Client: An arginine, long and positively charged, sits beside a leucine and an isoleucine on the strands of my target, a DUF167 domain-containing protein from unclassified Elusimicrobiota.

The target sequence is: MPERLVRLKVHPGSSSDRLERRGPDHYEAWVRAPALQGRANEAVLRLLRRDEAFAGKRLRLIKGALSPSKIVSVL

My starting nanobody is: QVQLQESGGGLVQPGGSLRLSCAASGFTSGIITMSWVRQAPGEGREWVSSITVDYGSTYYDDSVKGRFTIARDNVKNTLYLLMDSLKSDDTAVYYCTTIRWNDDEDDVEPVWGQGTQVTVSS

Structure prediction before any mutation:
Amino acid sequence: MPERLVRLKVHPGSSSDRLERRGPDHYEAWVRAPALQGRANEAVLRLLRRDEAFAGKRLRLIKGALSPSKIVSVL
Amino acid sequence: QVQLQESGGGLVQPGGSLRLSCAASGFTSGIITMSWVRQAPGEGREWVSSITVDYGSTYYDDSVKGRFTIARDNVKNTLYLLMDSLKSDDTAVYYCTTIRWNDDEDDVEPVWGQGTQVTVSS
């Protein structure tokens, strides 16, 4: 029911996929997918879904489709 | 520029109540989340509660859940924290903070107030 907003800093084209918590509702993500529009974004959402903090939640990118800085809605 | 000003802090006894206010002024468009964060002397900042602007969804740290209520007045651009059943461990400076999305920079802009002191002491 309550929407949670999480801010991300994303590093595309990385050697591995990795997610680190930097603070309340603030994460840093590394994804192998390149910075091509849509591919890194899809990889980031998959990475979030694998993490226990977001498992089973609905995730939606609401800001920063073309930016390394992003806001994701978590329901 | 968004400017945040907190008020409503003070000295209360354990079990007492306070209401904190945070007035937001300036260009407030693009604010997506408003939050309360507290800091006790010699300690790091601790997130307390957040509310989303669009849906009004609220979140609380477990240490305050059931005792604190976050609320927002959209007309006045004012954030509130209603604090009940206060404990000595709640003594801290309470900061209002926002996450604003800047469309021109395509980036976040965190904004912080200067804080208001809450002291819970018998």

Consultant: Those are target Arg7, Leu5 and Ile71, numbering each chain sequentially, with no antibody scheme. The structures and outcomes I describe are computed, not measured, so real binding may differ. Each step is compared with the reference, the best design so far.

Client: Should I prioritize D106M with D107V, in CDR3?

Consultant: No, predicted binding falls sharply. In the starting binder, Asp106 rests against target Ser67 and makes a backbone hydrogen bond to it, while Asp107 hydrogen-bonds to target Ser69. The variant has no reliable placement, perhaps because hydrophobic side chains suit these serines poorly.

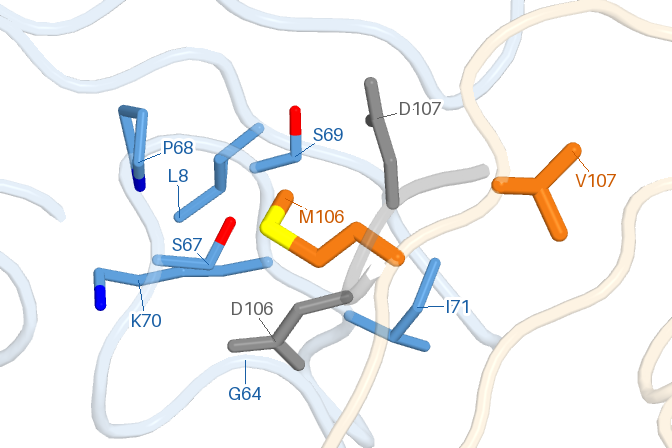
D106M and D107V are overlaid on the reference pose, with old side chains gray, new ones orange and target residues, including Ser67 and Ser69, blue. These views use one predicted model apiece and draw its polar contacts as dashes; the text counts only contacts that most of the models share.

Client: I only have budget for improvements. Does S57V in CDR2 with I99W in CDR3 qualify?

Consultant: It doesn't; modelled binding is flat. Binder Ile99 touches target Arg7, whereas tryptophan also reaches target Ile71 and Asp25, hydrogen-bonding to the latter. But valine loses Ser57's hydrogen bond to the target's Glu3 backbone, and binder Ile32 leaves Ile71. Gains and losses may cancel.

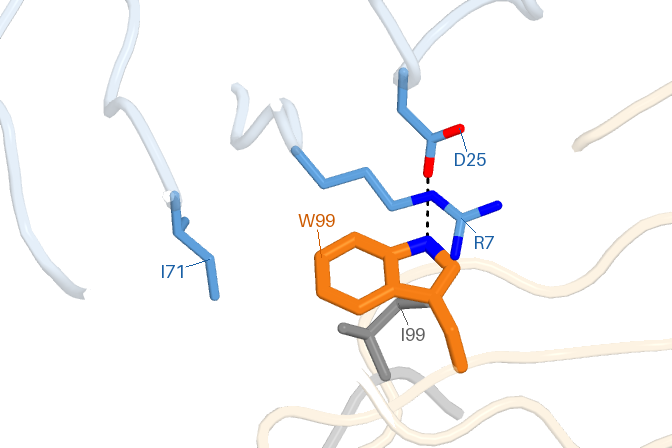
I99W is shown with target Arg7, Asp25 and Ile71.

Client: Can I order T52K with S57Y, both in CDR2, without worrying about losing binding?

Consultant: No, binding is expected to drop. Binder Thr52 lies against target Leu5, and Ser57 bonds to the target's Glu3 backbone. Both replacements are much larger and may crowd that surface, but the pose is uncertain and neither can be blamed alone.

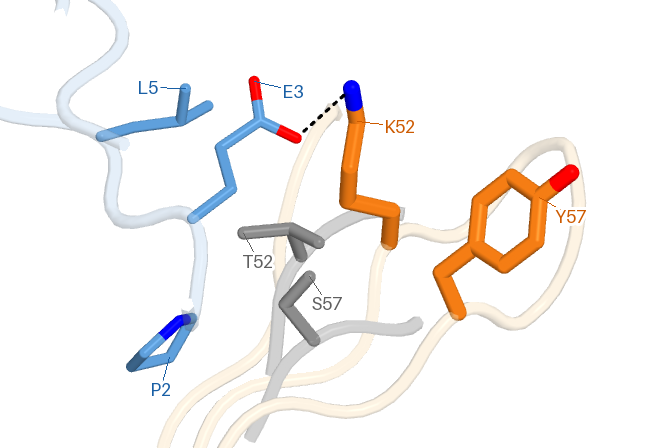
T52K and S57Y appear with target Pro2, Glu3 and Leu5.

Client: Does D107I alone deserve priority?

Consultant: No, computed binding is far weaker. Isoleucine's side chain cannot make binder Asp107's hydrogen bond to target Ser69, and no convincing complex emerges. That suggests the position needs a polar partner for the serine.

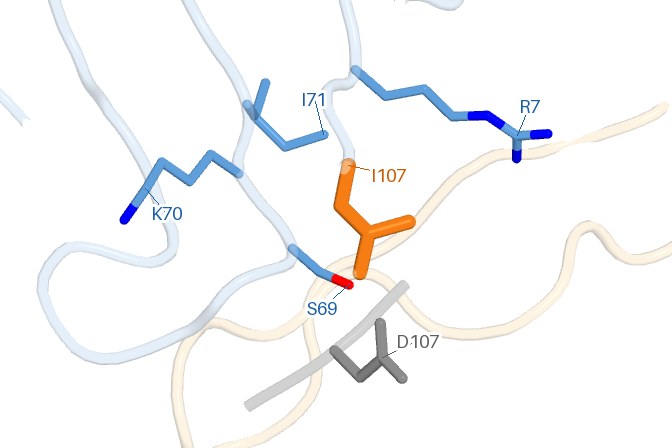
D107I is overlaid on the reference pose near target Ser69, Lys70 and Ile71.

Client: Is D106V alone worth my budget?

Consultant: It isn't; predicted binding goes down steeply, and the nanobody finds no clear pose. Binder Asp106's bond to target Ser67 involves backbone, so valine might seem harmless. Its branched, nonpolar side chain may, however, disturb the loop shape supporting that contact.

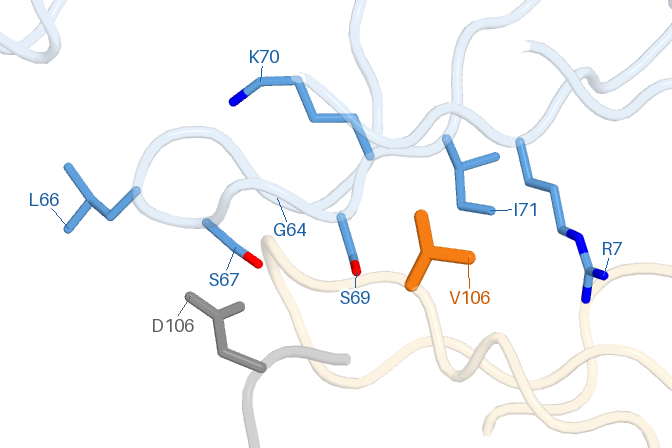
D106V is laid onto the reference pose near target Leu66, Ser67 and Ser69.

Client: Is it safe to order T33L, in CDR1, with I99W?

Consultant: Yes, binding is predicted to improve, and this becomes the reference. Binder Thr33 only grazes target Leu5, whereas leucine packs against it. Binder Trp99 spreads beyond target Arg7 to Leu5, Val6, Asp25 and Ile71. Fuller hydrophobic coverage seems to outweigh a lost salt bridge between binder Asp103 and target Lys63, though the credit belongs to the pair.

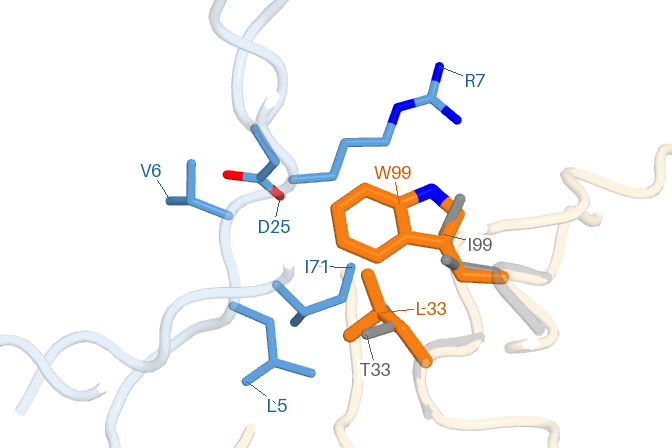
T33L and I99W are shown with target Leu5, Val6, Arg7, Asp25 and Ile71.

Client: Should Y55S, in CDR2, go high on my list?

Consultant: Yes, modelled binding rises, so it carries forward. Binder Tyr55 touches target Glu3 in the starting design but has no stable partner in the current reference. Serine hydrogen-bonds to Glu3, probably because its shorter reach puts the hydroxyl in a better place.

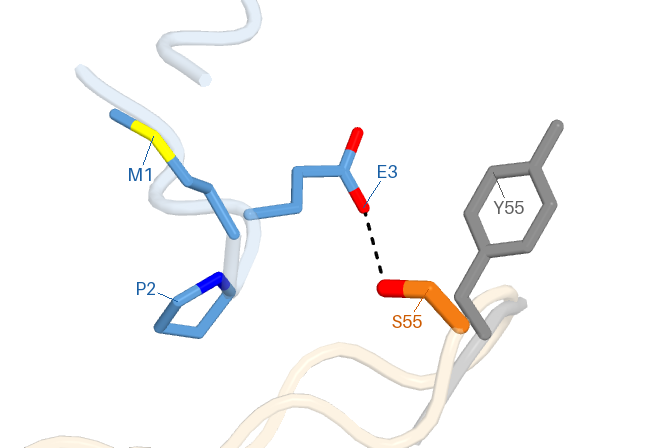
Y55S appears with target Met1, Pro2 and Glu3.

Client: Does T52L qualify as an improvement?

Consultant: It doesn't; expected binding plunges. Since binder Thr52 touches target Leu5, another leucine sounds compatible, yet the variant cannot be placed with confidence. As with lysine here, the likely trouble is limited room.

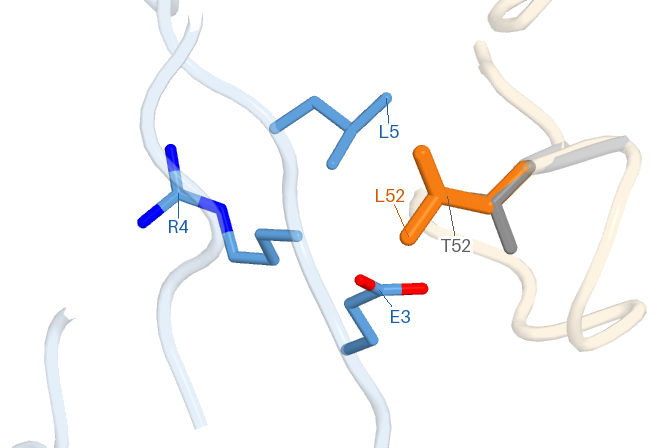
T52L is overlaid on the reference pose beside target Glu3, Arg4 and Leu5.

Client: Can I safely order T52L together with S55D?

Consultant: No, predicted binding again drops heavily, without a dependable pose. Besides replacing the threonine against target Leu5, this swaps binder Ser55's hydrogen bond donor for a negative charge that could repel target Glu3. T52L is already very damaging alone, so the aspartate's share is unknown.

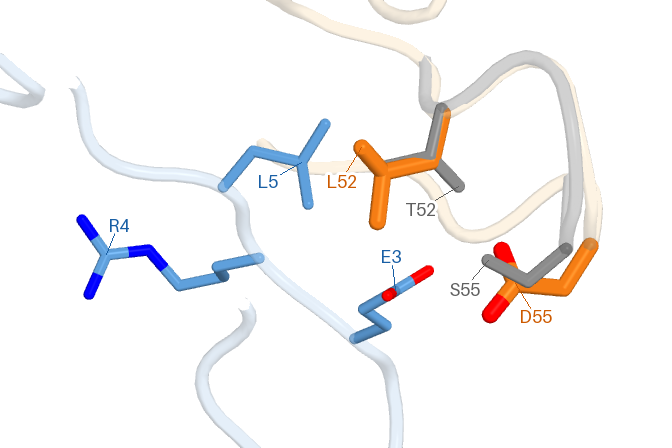
T52L and S55D are laid onto the reference pose near target Glu3, Arg4 and Leu5.

Client: Would you prioritize W99F?

Consultant: No, computed binding falls a long way. Binder Trp99 spans target Leu5, Val6, Arg7, Asp25 and Ile71, and with phenylalanine the complex becomes uncertain. Being aromatic is apparently insufficient; this reference seems to depend on the larger double ring.

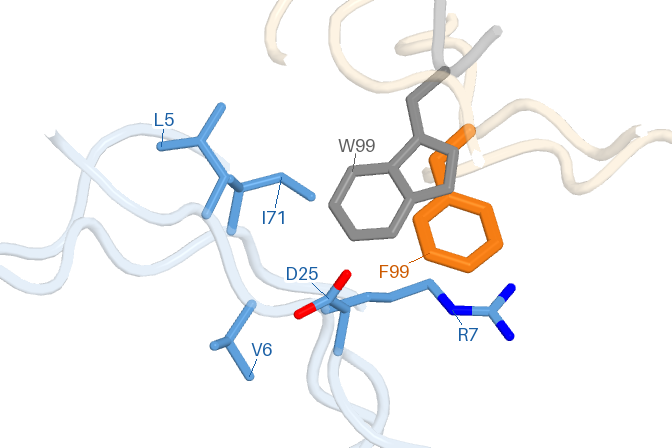
W99F is shown with target Leu5, Val6, Arg7, Asp25 and Ile71.

Client: Does D107E with V108F, in CDR3, earn a place in my budget?

Consultant: It doesn't; modelled binding goes down. Glutamate keeps the hydrogen bond to target Ser69, and phenylalanine packs against target Arg7, which binder Val108 hardly reaches. These contacts don't explain the loss.

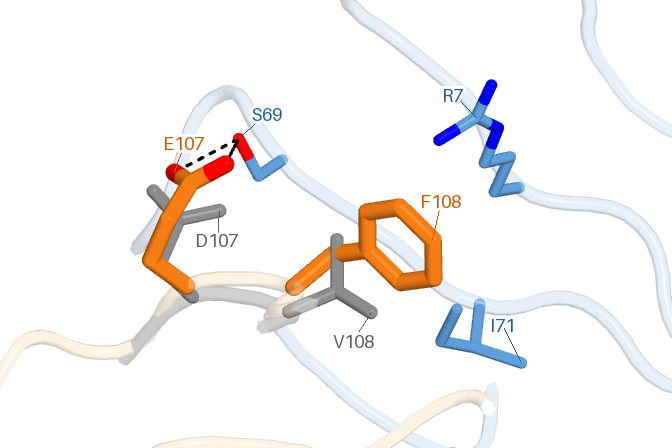
D107E and V108F appear with target Arg7, Ser69 and Ile71.

Client: Can I order P110W, further along CDR3, without risking binding?

Consultant: Yes, binding is expected to improve, making this the new reference. Binder Pro110 only brushes target Arg7, while tryptophan lies against it. A broad aromatic face suits arginine's flat, positively charged tip, which plausibly explains the gain.

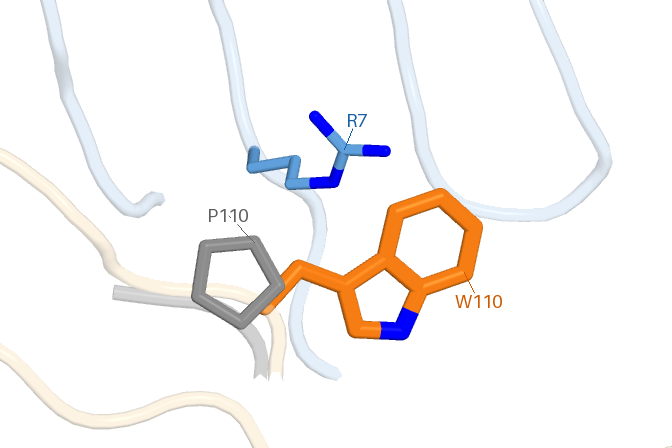
P110W is shown with target Arg7.

Client: Should I put I32W, in CDR1, with S57K near the front of the queue?

Consultant: No, predicted binding is much weaker. Binder Ile32 nestles against target Leu5 and Ile71, while Ser57 touches target Pro2 and Glu3 and bonds to the latter's backbone. Either bulky replacement could spoil a close fit, but no trustworthy pose shows which.

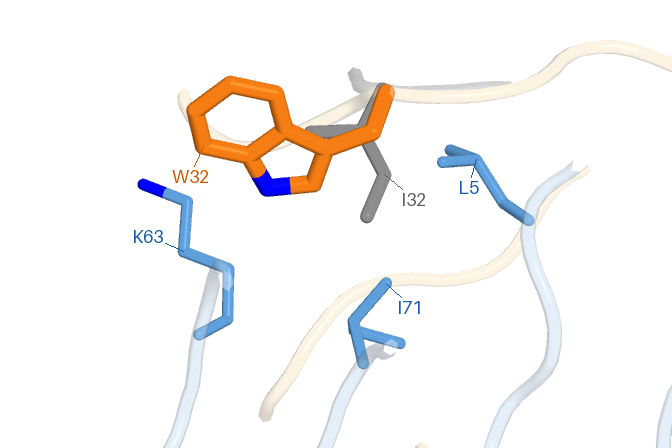
I32W is overlaid on the reference pose near target Leu5, Lys63 and Ile71.

Client: Is L33I with W110D worth paying for?

Consultant: No, computed binding declines. Isoleucine still contacts target Leu5, aspartate trades tryptophan's packing for a salt bridge with target Arg7, and binder Trp99 gains contact with target His26. The cause isn't evident; isoleucine's different branching or aspartate's short reach might contribute.

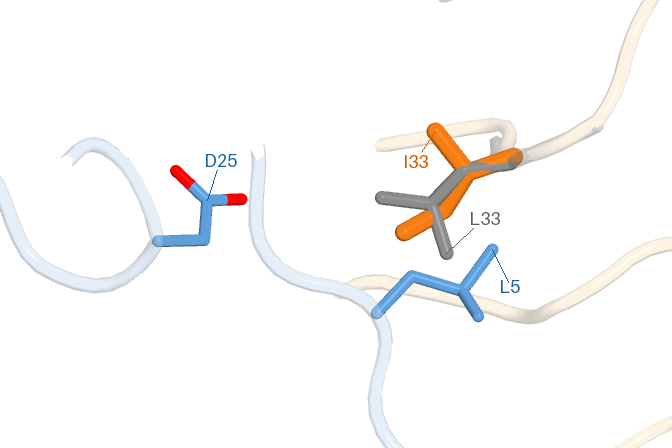
L33I appears with target Leu5 and Asp25.

Client: Can I order Y59A, in CDR2, and count on keeping binding?

Consultant: No, the prediction is a drop. In the reference, binder Tyr59 leans on target Arg4 and hydrogen-bonds to the target's Leu5 backbone. Alanine, lacking both ring and hydroxyl, makes no lasting contact, which probably accounts for the loss.

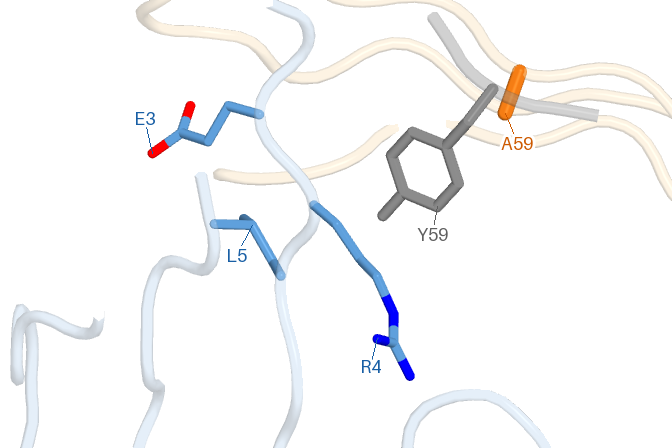
Y59A is shown with target Glu3, Arg4 and Leu5.

Client: Should I prioritize W110E?

Consultant: There's no particular reason to; predicted binding is about unchanged, so the reference keeps Trp110. Glutamate forms a salt bridge with target Arg7, and that attraction appears to be a fair exchange for the aromatic packing.

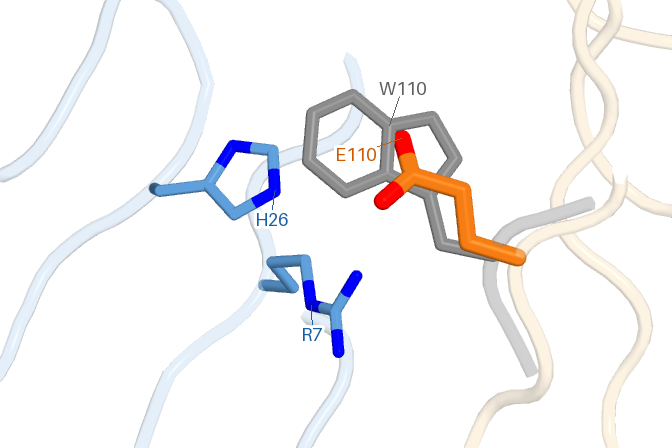
W110E appears with target Arg7 and His26.

Client: Which design comes out best overall?

Consultant: The one carrying T33L, Y55S, I99W and P110W. It is predicted to bind far better than the start, with a confidently modelled interface.

Its sequence is: QVQLQESGGGLVQPGGSLRLSCAASGFTSGIILMSWVRQAPGEGREWVSSITVDSGSTYYDDSVKGRFTIARDNVKNTLYLLMDSLKSDDTAVYYCTTWRWNDDEDDVEWVWGQGTQVTVSS

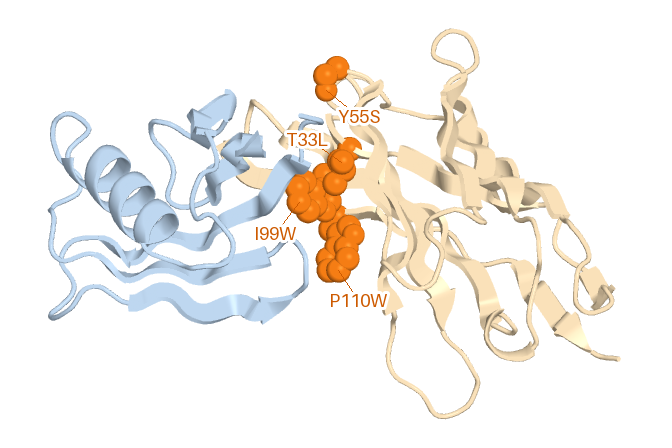
The final complex shows the target in pale blue, the binder in pale orange and the side chains that differ from the start as orange spheres.

Client: So what does this target want from a binder?

Consultant: The predictions favor a hydrophobic center, with binder Ile32, Leu33 and Trp99 covering target Leu5, and binder Ile32, Trp99, Trp101 and Val108 around target Ile71. Target Arg7 is served about equally by tryptophan or glutamate at binder position 110.

Around that center, they favor polar partners: binder Ser55 and Ser57 at target Glu3, binder Tyr59 along target Arg4 and Leu5, and binder Asp106 and Asp107 at target Ser67 and Ser69. They argue against enlarging binder Thr52, shrinking Trp99 or Tyr59, and making either of those aspartates hydrophobic. Bulk at binder positions 32 and 57 also looks risky, though that evidence comes only from paired mutations.